Fitting a minibinder to a charged face of an Rrf2 regulator

A surface rich in lysine and arginine poses an awkward chemical problem. Those side chains are long, flexible and comfortable in water, so a binder has to repay the cost of displacing that water and holding them still. The site considered here, on an Rrf2 family transcriptional regulator from Bacteroidota, mixes such positive groups with an aspartate, several neutral polar residues and a few hydrophobic ones.

The target sequence, which may be one domain of the protein: MRFNTKVRYGLRVMIDIAINQGKGQGVFQKDISFRQDISLKYLDSIINSLKVAGLIKKAGPRKGYILSRSVNEISLMDIEKAFNTPVEIQECLSNPDICKMHGICKARKVWSSLNDRIMRFLNDVKLSDILEENLPE

The starting design, a helical minibinder of 91 residues: SRRERREEEIFDAKDRAERDFIRAVRRAGGDPDRIRAAMSDFMRAAQRATGRDPDDAADYLMAVIYYDEDVQRALSPSELAQLKAIGEEMQ

Predicted starting complex, target first:
């Protein structure tokens, strides 16, 4: 299983906005870049993906970014999906024609079960859980 | 992959816009109207590359003016001060 680098940085950006959005006019890209030590071109790509996914928006004309929803309404899965990289344990789970033993492969059931648990975890973890350091066990 | 090629194209377009911006500011000779034109050209190029709206492009431009290492190296302190002053007026 792999999370791409953008998901990890995307989470950091979302946390930064959540913490700082109430300090006035929202959160500006330059301030995120400084606090998080993220290069401007890379950060701009991350912000674009988060905005297209509907997770952040401008607070108004000439203002910074705010979250589009409450911190308890944004899951880790929502952030993962913003970068269009499906979490996939084993390739044969999404492309059964790859595995010659697809119909009788007992190992596939193990990977399918693990994949379902990972998907549930990603959906269950909210940004509020991360901010409060209350991750599910 | 297709996503990797698109991301490279966007980064390349942003690099070109930045180089063009530096060049235009240097050639402006302190003329505020030419500075504003250079800033507008950069914002349009950034919008073309990313599909983002004008407020997003303006926010990116201000981040570039304040913190981009290539811009900080390429422009004089007086040019940078002028960019910051005009950029704040436009926001």
């Amino acid at each position: 299983m792999r999370f791409n680098t953008k998901v990890r940085y995307g989470l950091r950006v979302m946390i930064d906005i959540a913490i700082n959005q109430g300090k006035g006019q929202g959160v500006f890209q330059k301030d995120i870049s400084f606090r998080q030590d993220i290069s401007l071109k890379y950060l701009d790509s991350i912000i674009n993906s988060l905005k297209v996914a509907g997770l952040i928006k401008k607070a108004g004309p000439r203002k910074g970014y705010i979250l589009s929803r409450s911190v308890n309404e944004i899951s880790l899965m929502d952030i993962e999906k913003a970068f269009n990289t499906p979490v996939e344990i084993q390739e044969c789970l999404s492309n059964p024609d790859i595995c010659k033993m697809h119909g009788i492969c007992k190992a596939r059931k193990v990977w399918s079960s693990l994949n379902d648990r990972i998907m549930r975890f990603l959906n269950d973890v909210k940004l509020s859980d991360i901010l409060e350091e209350n991750l599910p066990e | 992959s297709r996503r990797e090629r698109r991301e490279e194209e966007i980064f390349d377009a942003k690099d070109r816009a930045e180089r063009d911006f530096i060049r235009a500011v240097r050639r402006a000779g302190g003329d505020p109207d030419r500075i504003r034109a250079a800033m507008s050209d950069f914002m349009r190029a950034a919008q073309r590359a990313t599909g983002r709206d004008p407020d997003d492009a303006a926010d990116y431009l201000m981040a570039v003016i304040y913190y981009d290492e290539d811009v900080q190296r390429a422009l004089s302190p007086s040019e940078l001060a002028q960019l910051k002053a005009i950029g704040e007026e436009m926001q």

All structures and binding outcomes here are computed predictions, not measurements. Each candidate makes a substitution in the parent, meaning the best design so far, and is compared with it.

The first candidate, D55→E, leaves predicted binding to the target where it was. On the binder's third helix, D55 rests against target K58, while the longer glutamate only grazes target K58, P61 and R62. Binder Y60 also picks up a contact with target K41. Both acids keep a negative charge near a positive patch, which may be why the exchange matters so little. The parent stays.

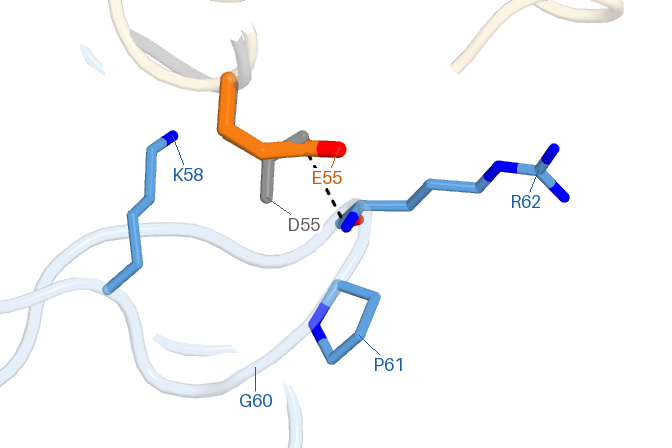
D55→E near target K58, G60, P61 and R62, with the old side chain in gray, the new one in orange and target residues in blue. Here and below, any dashes link polar atoms that lie close in one sampled model; only those that persist from model to model count as bonds in the text.

Against the target, the R3→I form is predicted to perform on a par with the parent. R3, in the binder's first helix, hydrogen bonds to the backbone of target F83. An isoleucine side chain cannot make that bond and finds no lasting contact of its own, so the bond appears to be worth little. The substitution is not kept.

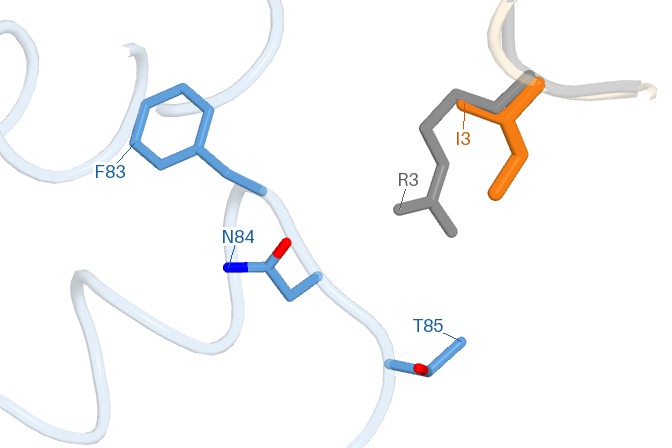
R3→I beside target F83, N84 and T85.

For the Y60→M variant, the predicted affinity declines. Binder Y60, on the third helix, lies against target Q29, L40 and D44, and with methionine there the complex cannot be modelled reliably. Methionine is hydrophobic but narrow and flexible, and it probably cannot replace a broad ring that spans these neighbours. Tyrosine stays.

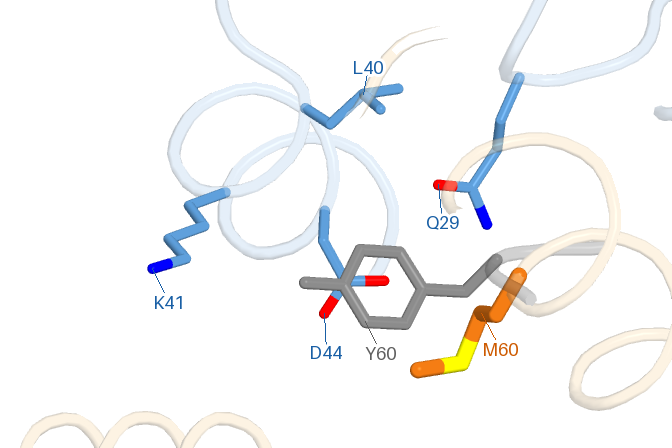
Y60→M with target Q29, L40, K41 and D44.

Placing R3→W in the parent leaves modelled binding about the same. The hydrogen bond to the backbone of target F83 disappears again, and tryptophan, despite its size, makes no consistent contact. With two quite different replacements tolerated, binder position 3 looks peripheral. The parent keeps its arginine.

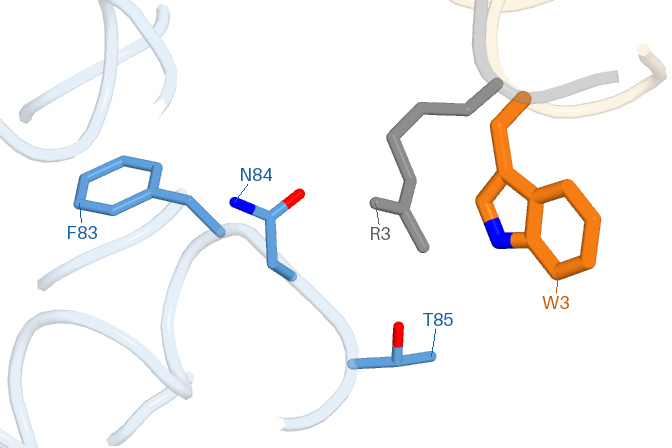
R3→W beside target F83, N84 and T85.

The D56→P form is expected to bind worse than the parent. In the binder's third helix, D56 sits against target K51, forms a salt bridge with it and hydrogen bonds to target Y65. The proline variant has no dependable placement on the target and is dropped. Proline removes the carboxylate and may also distort the helix, and this candidate cannot separate the two effects.

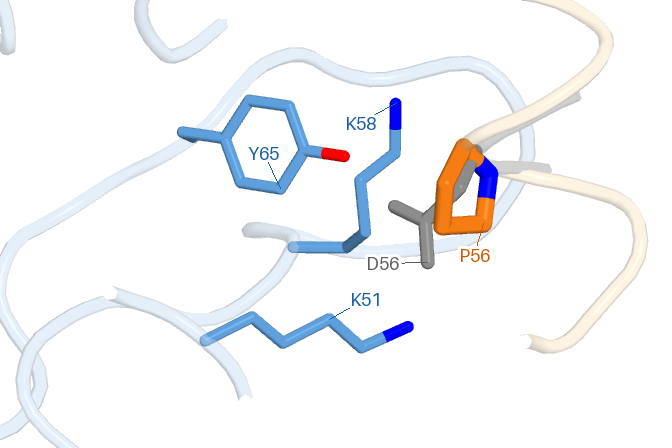
D56→P with target K51, K58 and Y65.

For the F11→E variant, computed affinity holds steady. F11, on the binder's first helix, leans on target K41 and S45, whereas glutamate only brushes them. Binder R52 also loses its hydrogen bond to target Y65. An acid near a lysine might offset the lost packing, or the ring may simply contribute little. The parent is unchanged.

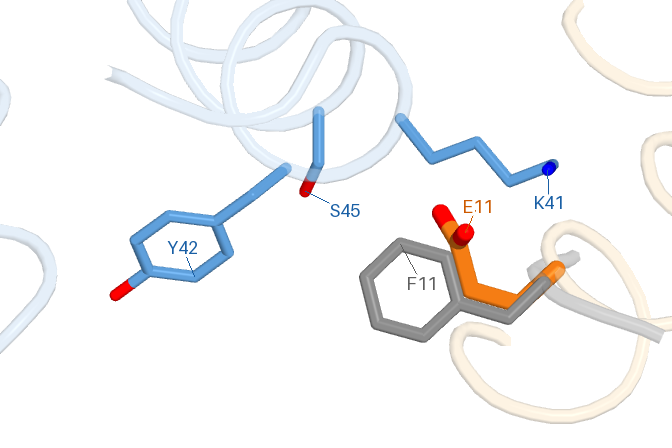
F11→E facing target K41, Y42 and S45.

D59→W, when placed in the parent, shifts predicted binding unfavorably. From the third helix, binder D59 nestles against target Q29, hydrogen bonds to its backbone and pairs with target K58. Tryptophan yields no trustworthy bound structure and is set aside. A bulky neutral ring seems a poor fit where a small carboxylate satisfies both a backbone group and a positive charge.

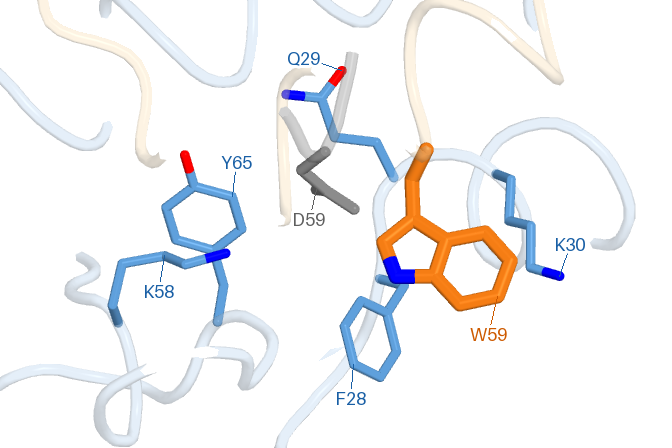
D59→W among target F28, Q29, K30, K58 and Y65.

Against the target, the Y60→E form performs worse than the parent in the predictions. The ring that covers target Q29, L40 and D44 is gone, and no convincing arrangement takes its place. Glutamate might be repelled by target D44, but neutral methionine also fares worse here, so loss of the tyrosine's shape is the simpler inference. Tyrosine stays again.

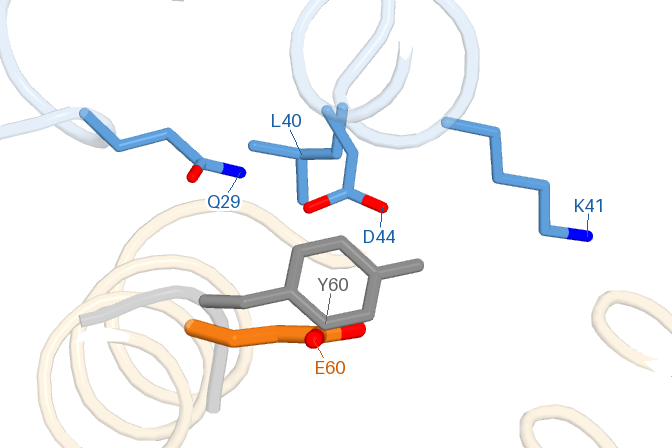
Y60→E with target Q29, L40, K41 and D44.

For the F11→P variant, modelled affinity falls. The parent's ring touches target K41 and S45, while the proline variant's position on the target is uncertain. Since glutamate is tolerated here, losing the ring is unlikely to be the whole cause. More probably, proline disrupts the binder's first helix, because it lacks the backbone hydrogen that helical bonding requires. It is not carried forward.

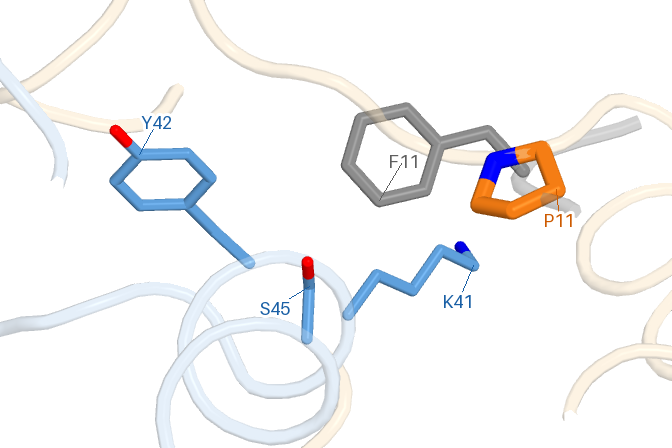
F11→P facing target K41, Y42 and S45.

Introducing A58→F shifts predicted binding favorably. Binder A58, on the third helix, has no steady partner, but phenylalanine reaches target R62, and binder D55 gains a salt bridge to that same arginine. An aromatic ring offers arginine a broad surface to lie against, which may steady it for pairing with the acid. This candidate becomes the parent.

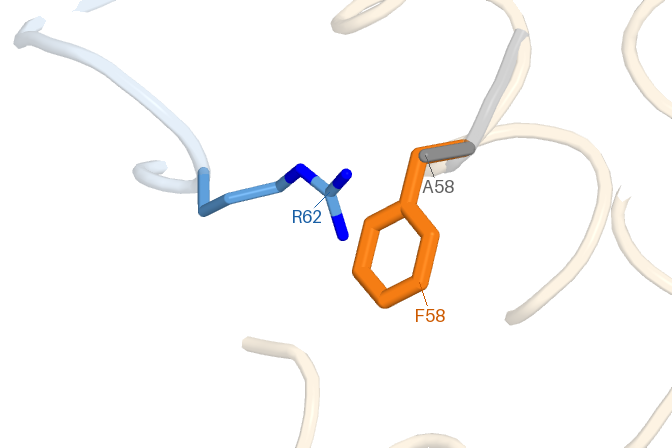
A58→F next to target R62.

The V64→W form is predicted to perform worse than this new parent. Binder V64, also on the third helix, only skims target L40, and with tryptophan no reliable complex emerges. A light contact need not mean there is room to fill, and the large ring may crowd the interface or the binder's own helices. Valine is retained.

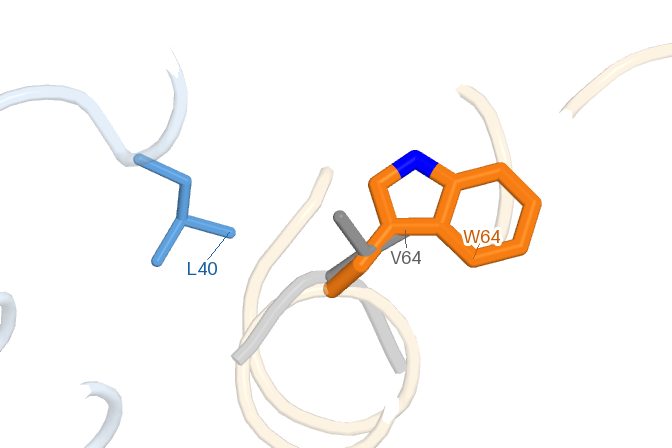
V64→W next to target L40.

For the F58→D variant, expected affinity declines sharply. The binder gives up the ring that rests on target R62, and its bound position can no longer be assigned with confidence. Aspartate might seem a natural partner for arginine, yet both it and alanine rank below phenylalanine, suggesting that this position benefits more from packing surface than from opposite charge. Phenylalanine stays.

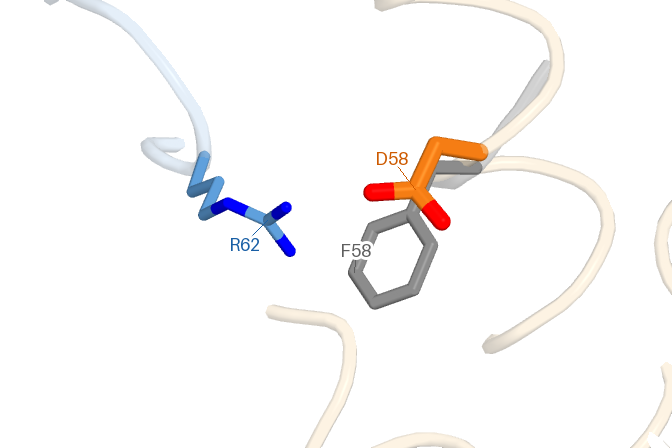
F58→D next to target R62.

D68→E, when placed in the parent, leaves computed binding where it was. In the loop after the binder's third helix, D68 contacts target L40 and forms a salt bridge with target K41. Glutamate keeps the bridge but loses the leucine contact, and binder D15 stops packing against that lysine. These details appear to count for little, and the substitution is not adopted.

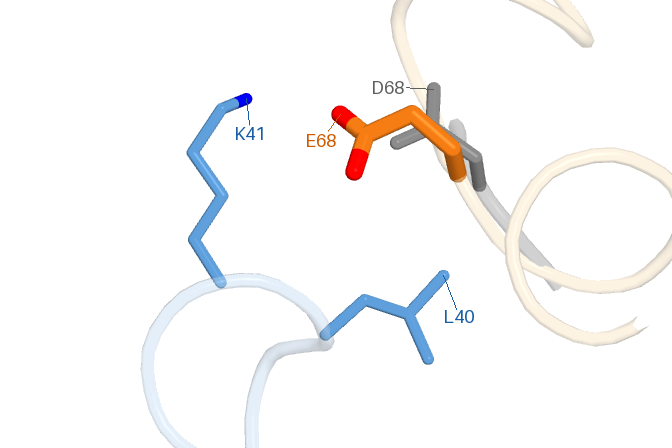
D68→E near target L40 and K41.

Against the target, the R52→L form is predicted to perform far worse than the parent. From the loop before the third helix, binder R52 forms a salt bridge with target D44, hydrogen bonds to that residue's backbone and to target Y65, and lies along target N48. Leucine can supply none of those polar interactions, which plausibly explains why it gives no credible complex. Arginine is kept.

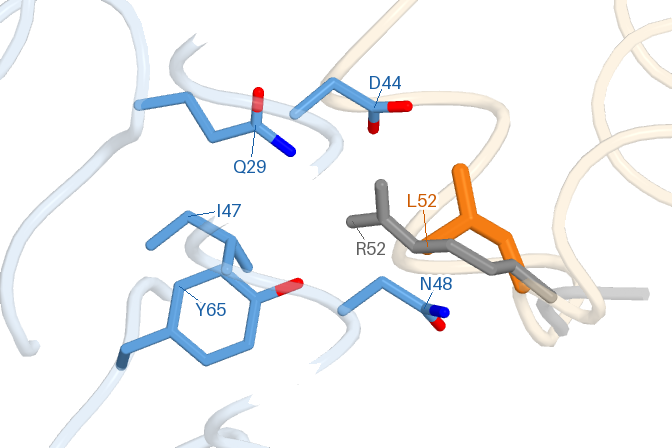
R52→L among target Q29, D44, I47, N48 and Y65.

For the A46→F variant, predicted affinity improves greatly. A46, on the binder's second helix, makes no lasting contact, whereas phenylalanine settles against target D44, and binder R52 gains a hydrogen bond to target N48. A ring touching an aspartate does not by itself explain so large a gain. It may brace the binder's arginine or shield the nearby salt bridges from water. This candidate, carrying both new phenylalanines, becomes the parent.

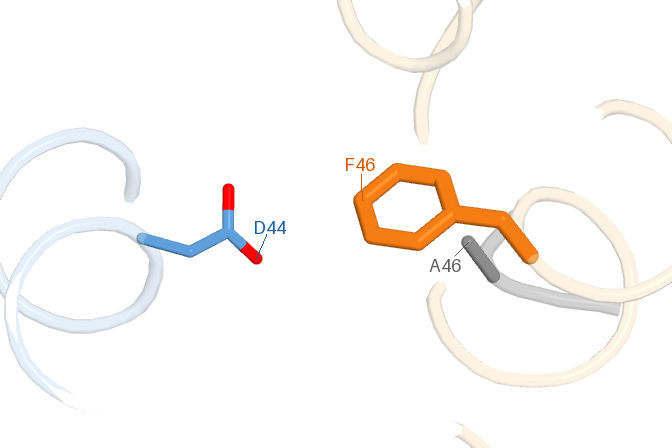
A46→F next to target D44.

Adding D68→G to the parent shifts modelled binding favorably. Binder D68 has a salt bridge with target K41 at this stage, and glycine gives it up, making only faint contact with target L40. The contacts do not account for the improvement. Because the two acids performed alike earlier, the loop may benefit from glycine's backbone freedom or from shedding a charged side chain. The substitution is kept.

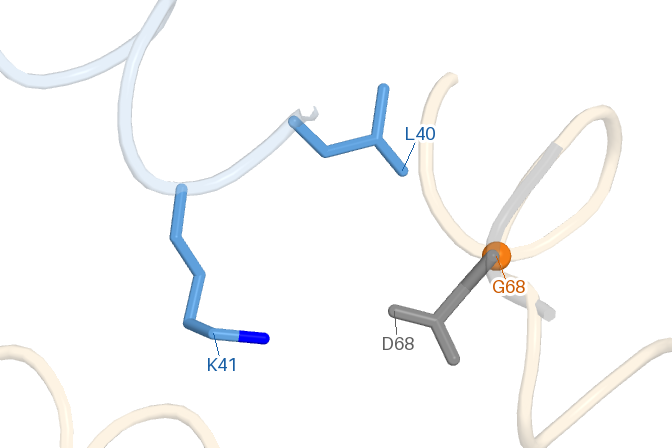
D68→G near target L40 and K41.

The best design in the series combines A46→F + A58→F + D68→G, and its predicted binding is far better than that of the start, with a confidently modelled interface.

Its sequence: SRRERREEEIFDAKDRAERDFIRAVRRAGGDPDRIRAAMSDFMRAFQRATGRDPDDAFDYLMAVIYYGEDVQRALSPSELAQLKAIGEEMQ

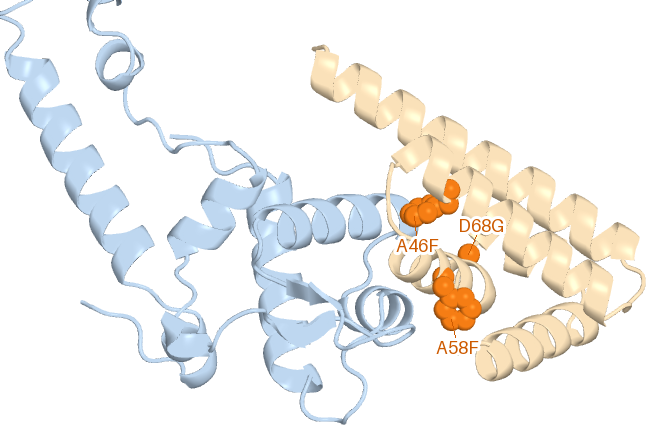
The whole final complex, with the target in pale blue, the binder in pale orange and the side chains that differ from the start as orange spheres.

For this target, the predictions favor well-placed charges flanked by aromatic rings. Around target D44, they favor arginine at binder position 52, tyrosine at 60 and phenylalanine at 46, with binder K14 supplying another salt bridge. Along the third helix, they favor binder aspartates at 56 and 59 to meet target K51 and K58, and phenylalanine at binder position 58 against target R62, which binder D55 also engages. Binder A63, Y66 and Y67 cover the area around target K30, although no candidate tests them. In the binder's loop at 68, glycine is preferred to an acid.

Binder position 3 appears forgiving, and 11 and 55 each accept glutamate in the starting design. The predictions argue against proline at 11 or 56, tryptophan at 59 or 64, leucine at 52, and trading the rings at 58 and 60 for the nonaromatic side chains tried. Opposite charge alone is a poor guide on this surface, where shape appears to matter even against a charged residue.